# Side-chain replacements in a nanobody against a DUF3846 protein

A leucine on a helix, lying near strands that carry further hydrophobic side chains, distinguished the site studied here. The target was a DUF3846 domain-containing protein from Mucilaginibacter sp. JRF, and the binder was a nanobody of 117 residues. All structures and changes in binding described here were computed, and none was measured.

Target sequence: MHLPKVITGILIDSTKKEINVIQVENTLRAICPLLDCKKIIELKLDGNTLCLDEQGLLDQSLDKKHFRFFEIQFKGNGLVLGKIKNGEFTNVSKSVAWVSERVTFL

Starting nanobody: QVQLVESGGGLVQAGDSLRLSCAASGRTFGIWVMGWFRQAPGKERERVASIFLIFGQIDYADSVKGRFTISRDNAKRTLYLQMNTLKPEDTAVYYCAAVDRDGKVYWGQGTQVTVSS

Predicted structure:
């Protein structure tokens, strides 16, 4: 049993329209509140992982703010973490600048 | 704009295989996710398998890993679900879904799969 460790990520906050470096415990219990969700989708992102609300992908009635990333509209917040190694997230390797250049808040 | 039409459902016995097809038509240029979902009577619709086209990623529900395989033929604009070793618990209406870059979701009408013991 591993103790949860804290990892570095980049939070895309659609409500505040901010992109910030954050520290988060490497557990779904800690990550899901950042995305306001119960289940996440994990998308591979050039050596990193984009975490999103699973419900936000399919629920057309969800009233959340959006962001556009890689020309795709996503509902709610996004969290960029590192690549998955041995079933666990790692520290993000992209910079806030890299993410900011590719995100448009809607 | 985008239409999805499922086919290949039917009544089979436990242990049998079926192959579902989902033909996509219309303005499919912007689709970045395609997947299969299912809904049994009295249950919520659940994701079975997805292809995230731009990310080159395939995800499966734990209940179907090793038994089901999702695939796509880009030239035919057709999504497939190969279902092997079917169980009565797999009985459901199976839906094809697609999501475009603007977040719009398209659903097919569904195809019934019934697995008898």
């Amino acid at each position: 049993m591993h103790l949860p460790k804290v990892i570095t990520g980049i939070l895309i906050d659609s409500t505040k329209k901010e992109i910030n470096v954050i520290q988060v415990e490497n557990t779904l219990r800690a990550i899901c509140p950042l995305l306001d969700c119960k289940k996440i989708i994990e998308l591979k992102l050039d050596g990193n992982t984009l975490c999103l609300d699973e419900q936000g992908l399919l629920d057309q009635s969800l009233d959340k703010k959006h962001f556009r990333f890689f020309e795709i509209q996503f509902k709610g917040n996004g969290l960029v973490l590192g690549k998955i190694k041995n079933g666990e997230f790692t520290n993000v390797s992209k910079s806030v600048a890299w993410v900011s250049e590719r995100v448009t808040f809607l | 704009q985008v239409q999805l039409v499922e086919s290949g459902g039917g009544l089979v016995q436990a242990g049998d295989s079926l192959r579902l097809s989902c033909a996509a038509s219309g303005r499919t240029f912007g689709i970045w996710v395609m997947g299969w979902f299912r809904q049994a009577p009295g249950k919520e619709r659940e994701r079975v398998a997805s292809i995230f086209l731009i990310f080159g990623q395939i995800d499966y529900a734990d209940s179907v890993k090793g038994r089901f395989t999702i695939s796509r033929d880009n030239a035919k604009r057709t999504l497939y679900l190969q279902m092997n070793t079917l169980k009565p618990e797999d009985t459901a209406v199976y839906y094809c879904a697609a999501v475009d870059r603007d977040g719009k979701v398209y659903w097919g009408q569904g195809t019934q799969v019934t697995v008898s013991s």

Numbering runs sequentially along each chain and follows no antibody scheme. In the starting model, the binder's CDR1 and CDR2 loops covered target I41, L43, I72 and F74, while CDR1 and CDR3 met that leucine, target L57. Each trial replaced binder residues in the baseline, the best design up to that point.

## W32V + Q57H

In CDR1, W32 rested against target L43, L57, I72 and F74, and in CDR2, Q57 hydrogen-bonded to the backbone of target E42 and K44 and touched L43. When W32V + Q57H was introduced, the predicted complex was far weaker. No reliable pose emerged, and the loss could not be assigned to either replacement.

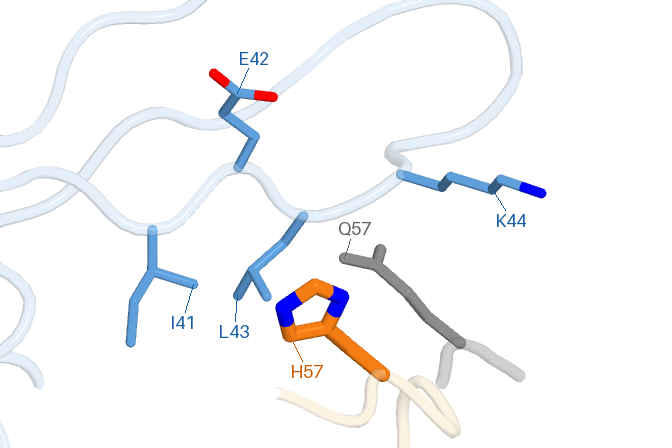
Q57H is shown near target I41, E42, L43 and K44, with the old side chain gray, the new one orange and target residues blue. Here and below, any dashes link polar atoms that lie close in one sampled model; the text follows the consensus of the predictions, so the two can differ.

## F55L

The CDR2 residue F55 lay against target L43 and I72. For F55L, computed binding was much lower. The variant could not be placed with confidence, so contacts offered no explanation, although hydrophobicity alone appeared insufficient here.

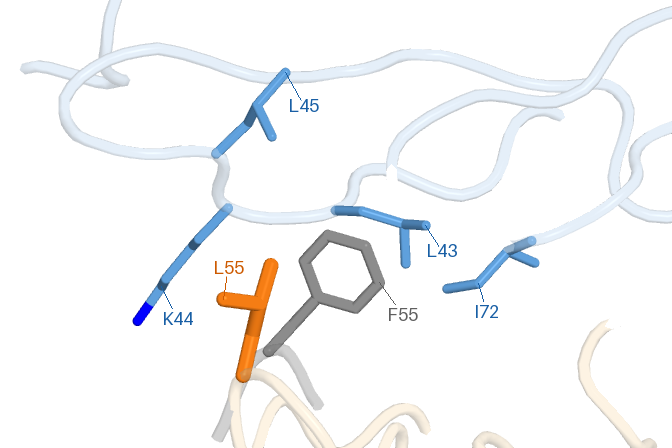
F55L is shown with target L43, K44, L45 and I72.

## F52L + V105T

F52 in CDR2 covered target I41 and L43, and V105 in CDR3 touched target L58 and Q60. The F52L + V105T variant was predicted to be far less able to bind. It gave no dependable pose, and the effects of removing a ring and adding a hydroxyl remained entangled.

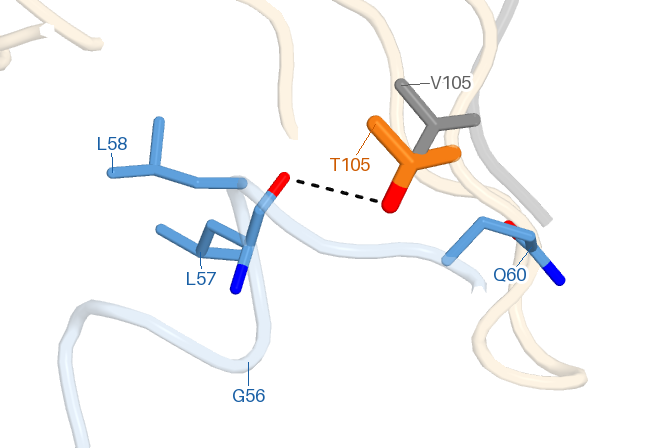
V105T is shown with target G56, L57, L58 and Q60.

## G103S + K104N

In CDR3, G103 only grazed target Q60 and Q73, and K104 grazed Q60. Against the baseline, the predicted binding of G103S + K104N was judged better. S103 hydrogen-bonded to the backbone of target Q73 and met K75, N104 made no lasting contact, and framework W107 gained packing against target L58. Serine may have filled unused space, or removing lysine may have helped near the positive target K75. Both replacements were carried forward.

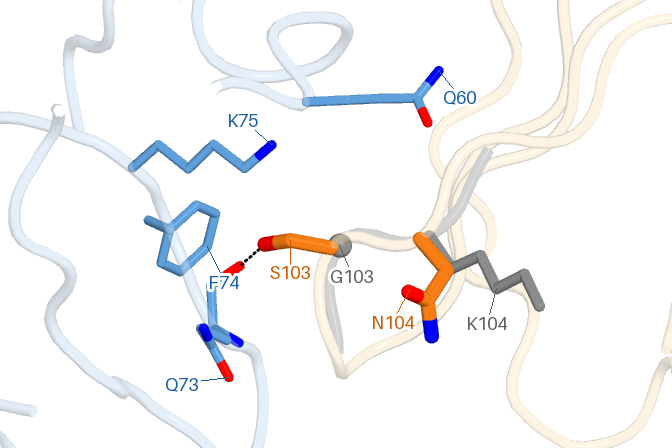
G103S + K104N is shown with target Q60, Q73, F74 and K75.

## F55M

F55 still lay against target L43 and I72. In the prediction, F55M brought little change from the baseline and was not adopted. Methionine retained only L43, while binder S103 exchanged its hydrogen bond and K75 contact for packing against target Q73. A ring therefore seemed dispensable at 55; methionine's flexible, unbranched chain may have fitted where leucine's did not.

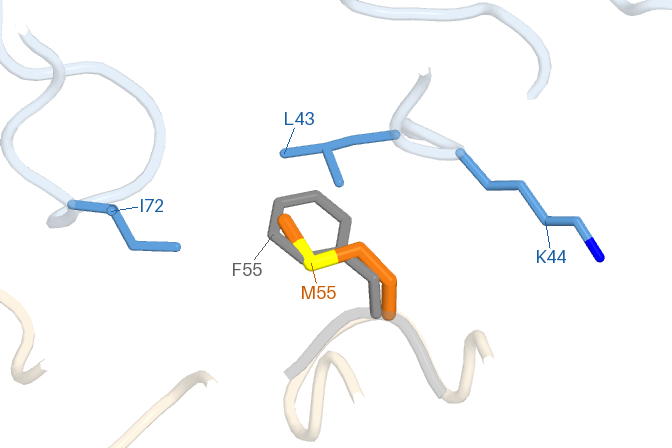
F55M is shown with target L43, K44 and I72.

## W32F

W32 bridged target L43 and L57 on one hand and I72 and F74 on the other. The W32F variant was predicted to be a worse binder than the baseline. Phenylalanine reached only I72 and F74, and binder Q57 lost its contact with target L43. The smaller ring probably left part of this hydrophobic patch uncovered.

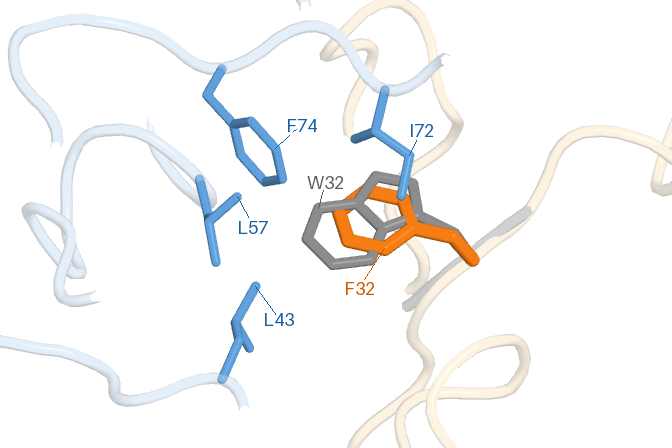
W32F is shown with target L43, L57, I72 and F74.

## F52S + S103F

F52 covered target I41 and L43, while S103 bonded to the backbone of target Q73 and touched K75. With F52S + S103F, the modelled complex was far weaker and lacked a trustworthy pose. Lost hydrophobic cover at 52 and crowding at 103 were both plausible causes.

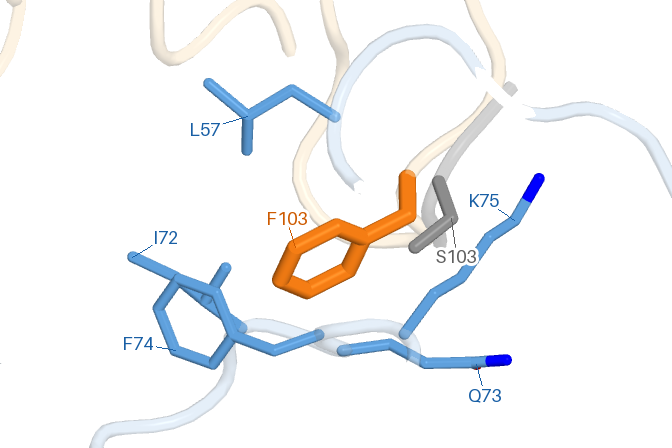
S103F, laid onto the earlier design's pose, is shown with target L57, I72, Q73, F74 and K75.

## S103R

This trial changed only S103, the small CDR3 neighbour of target Q73 and K75. For S103R, predicted binding was lower. Arginine hydrogen-bonded to the backbone of target D59, formed a backbone hydrogen bond with Q60, and touched H66, Q73, F74 and K75. It also brought positive charge close to K75, and that repulsion may have outweighed the added contacts.

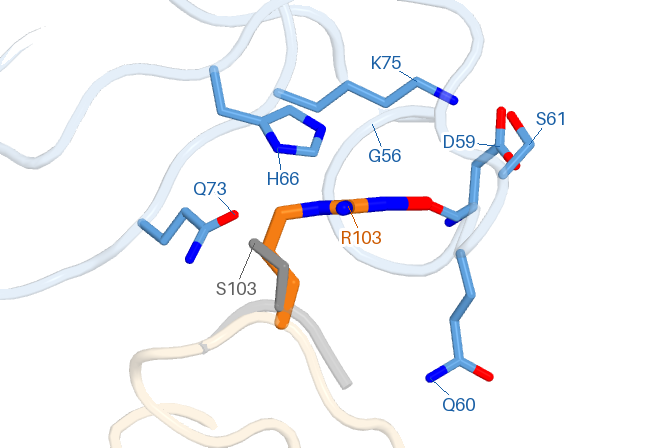
S103R is shown with target D59, Q60, H66, Q73 and K75.

## F55Y + Q57Y

F55 touched target L43 and I72, and binder Q57 bonded to the backbone of target E42 and K44. The F55Y + Q57Y variant was expected to be much less able to bind. No credible pose was found. Tyrosine at 57 may have been a poor substitute for an amide facing a strand's backbone, but neither replacement was isolated.

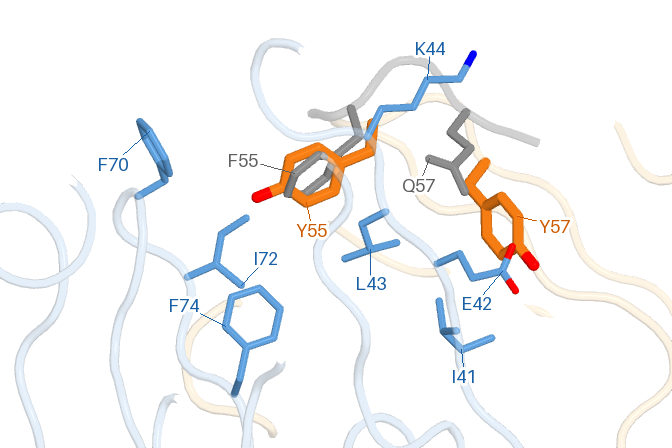
F55Y + Q57Y is shown with target E42, L43, K44, I72 and F74.

## F55I + R101S

Like F55, the CDR3 residue R101 lay against target I72, and it also formed a backbone-to-backbone hydrogen bond with target Q73. The computed binding of F55I + R101S was judged worse than the baseline's. S101 preserved both interactions, but I55 merely brushed target K44. Binder I54, Q57 and S103 lost packing against target I72, L43 and K75, respectively. This suggested a general loosening, to which either replacement could have contributed.

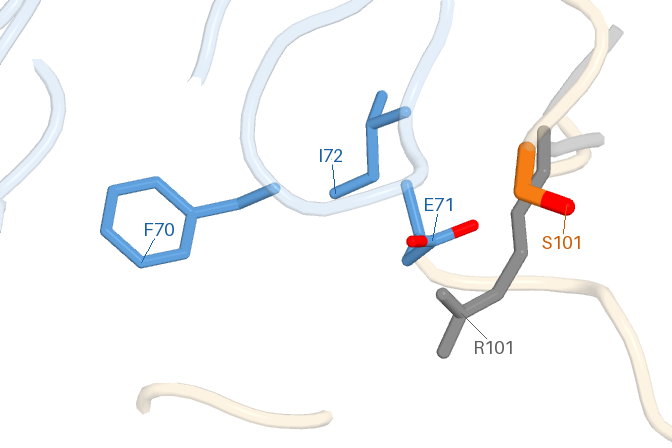
R101S is shown with target F70, E71 and I72.

## F52K + R101Q

F52 covered target I41 and L43, and R101 met target I72 and Q73. In the prediction, F52K + R101Q was a large regression from the baseline, with no reliable pose. A charged lysine against two hydrophobic side chains was a likely liability, although R101Q could not be cleared.

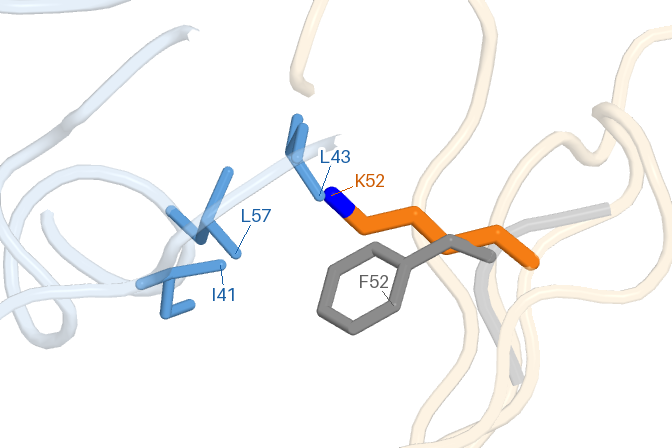
F52K, laid onto the earlier design's pose, is shown with target I41, L43 and L57.

## W32T

W32 spanned target L43, L57, I72 and F74. The W32T variant was predicted to be a far worse binder than the baseline and could not be confidently positioned. Threonine, short and partly polar, presumably covered little of the surface that tryptophan had buried.

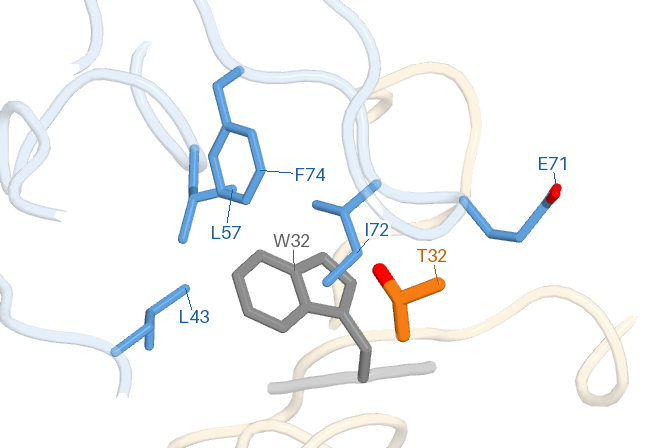
W32T is shown with target L43, L57, I72 and F74.

## W32Y + V105T

W32 occupied the same hydrophobic patch, and V105 touched target L58 and Q60. When W32Y + V105T was introduced, predicted binding was about the same, and the baseline stood. Y32 reached only target I72 and F74. T105 kept valine's contacts and added hydrogen bonds to the backbone of target L57 and, through a backbone group, to Q60. Binder R47, Q57 and V99 gained packing against target I41, K44 and L57, respectively, while S103 lost its hydrogen bond. Gains at 105 may have offset losses at 32.

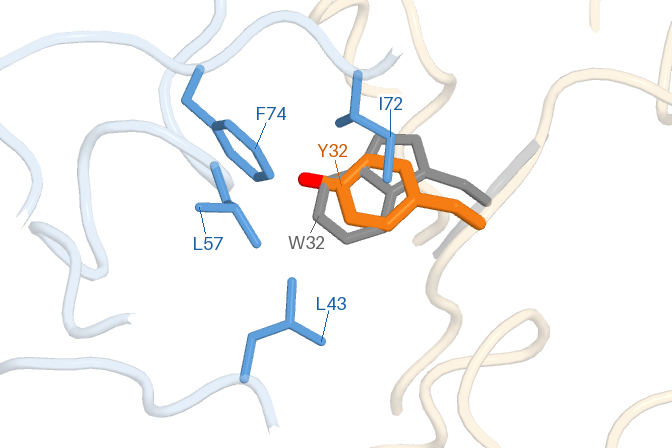
W32Y is shown with target L43, L57, I72 and F74.

## F52H + D102S

F52 lay on target I41 and L43, and D102 in CDR3 formed a salt bridge with target R68. For F52H + D102S, computed binding was much lower. Histidine kept both contacts, but S102 lost the bridge and only skimmed target Q73. Binder F55 and Q57 gained contacts with target F74 and K44, while S103 and W107 lost theirs with K75 and L58. The missing charge pair, the more polar ring or both may have been responsible.

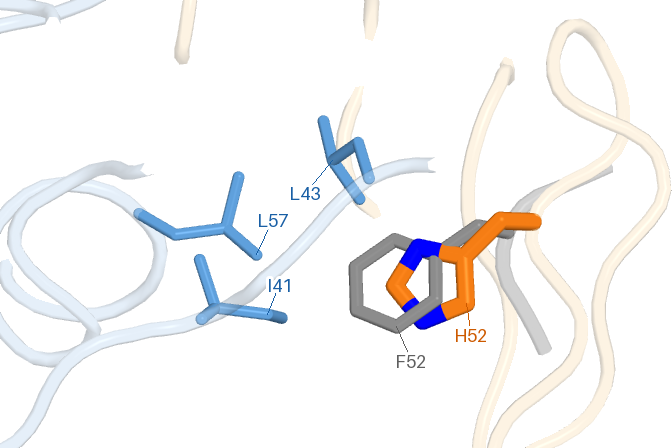
F52H is shown with target I41, L43 and L57.

## W32I

W32 again provided the link across target L43, L57, I72 and F74. The W32I variant was predicted to be far less able to bind, and its pose was uncertain. Since hydrophobic isoleucine fared as poorly as threonine, the patch seemed to call for a broad, flat ring.

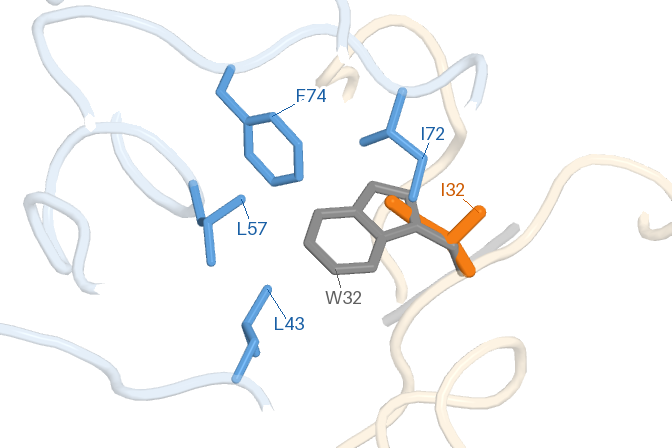
W32I is shown with target L43, L57, I72 and F74.

## V105T

V105 sat beside the target helix, touching L58 and the loop residue Q60. The predicted binding of V105T alone was judged better, and the variant became the baseline. Threonine kept the L58 packing, hydrogen-bonded to the backbone of target L57 and made a backbone hydrogen bond with Q60. Binder N104 also bonded to target Q60, V99 gained contact with target L57, and S103 traded its bond to target Q73 for packing. A hydroxyl on a valine-sized side chain probably suited the exposed backbone here. In hindsight, F52L was the likelier cause of the loss with F52L + V105T.

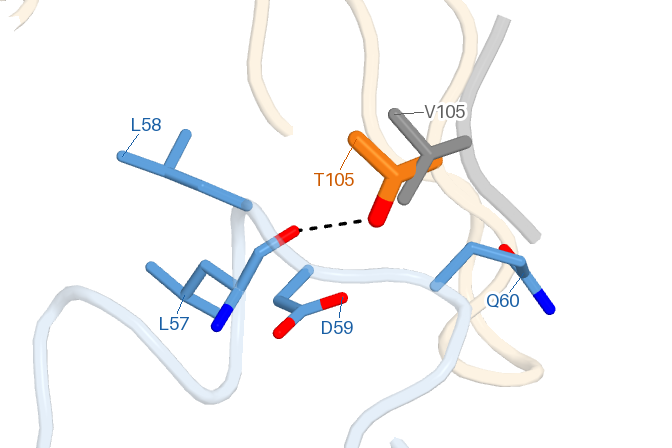
V105T is shown with target L57, L58, D59 and Q60.

## V33F + F55E

V33 in CDR1 had no persistent contact with the target, whereas F55 touched target L43 and I72. In the prediction, V33F + F55E was an improvement on the baseline, and both replacements were kept. F33 settled against target I41 and L57, E55 gave up the hydrophobic contacts and hydrogen-bonded to the backbone of target D46, and T105 regained packing against target Q60. The new ring may have extended the buried surface while glutamate found a polar partner, but their shares were not resolved.

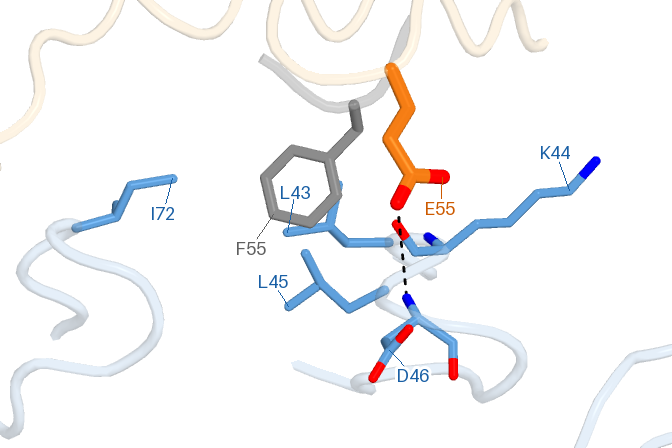
F55E is shown with target L43, K44, L45, D46 and I72.

## W32F

W32, now next to F33, still touched target L43, L57, I72 and F74. On this baseline, W32F was predicted to bind about equally well and was not adopted. F32 again reached only I72 and F74, but binder F52 gained contact with target L57. Cover of that leucine by F33 and F52 may explain why the smaller ring was now tolerated.

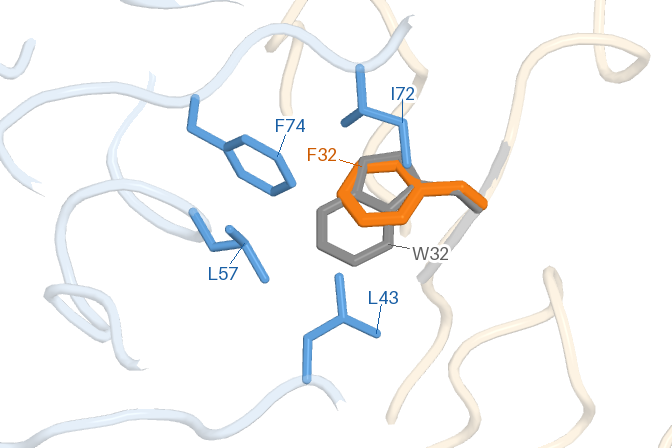
W32F is shown with target L43, L57, I72 and F74.

## The resulting design and the preferences of the site

The best design carried V33F + F55E + G103S + K104N + T105 in place of V105. Its interface was modelled with confidence, and its predicted binding was far better than that of the starting nanobody.

Final nanobody: QVQLVESGGGLVQAGDSLRLSCAASGRTFGIWFMGWFRQAPGKERERVASIFLIEGQIDYADSVKGRFTISRDNAKRTLYLQMNTLKPEDTAVYYCAAVDRDSNTYWGQGTQVTVSS

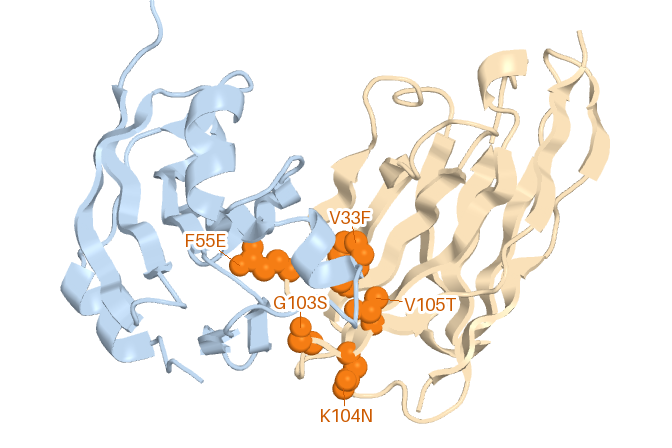
The whole final complex is shown with the target pale blue, the binder pale orange and side chains differing from the start as orange spheres.

The predictions favored aromatic cover of target I41, L43, L57, I72 and F74. At binder position 32, tryptophan reached furthest, smaller rings matched the baseline only in the company of other replacements, and small branched side chains fared very poorly. Phenylalanine was favored at 52 and 33, although neither position was varied alone. Position 55 accepted methionine, or glutamate alongside F33, whereas variants with leucine, isoleucine or tyrosine there lost ground.

Around this core, the predictions favored polar groups that met the target's backbone, most clearly threonine at binder 105 and, less certainly, glutamine at 57. The best design also kept salt bridges from binder D102 to target R68 and from framework R47 to target E54, with framework F37 and W107 against target L58. Small, neutral serine suited binder 103, together with asparagine at 104. The changes to avoid, on these predictions, were removing the rings at 32 or 52 and placing a large positive side chain beside target K75.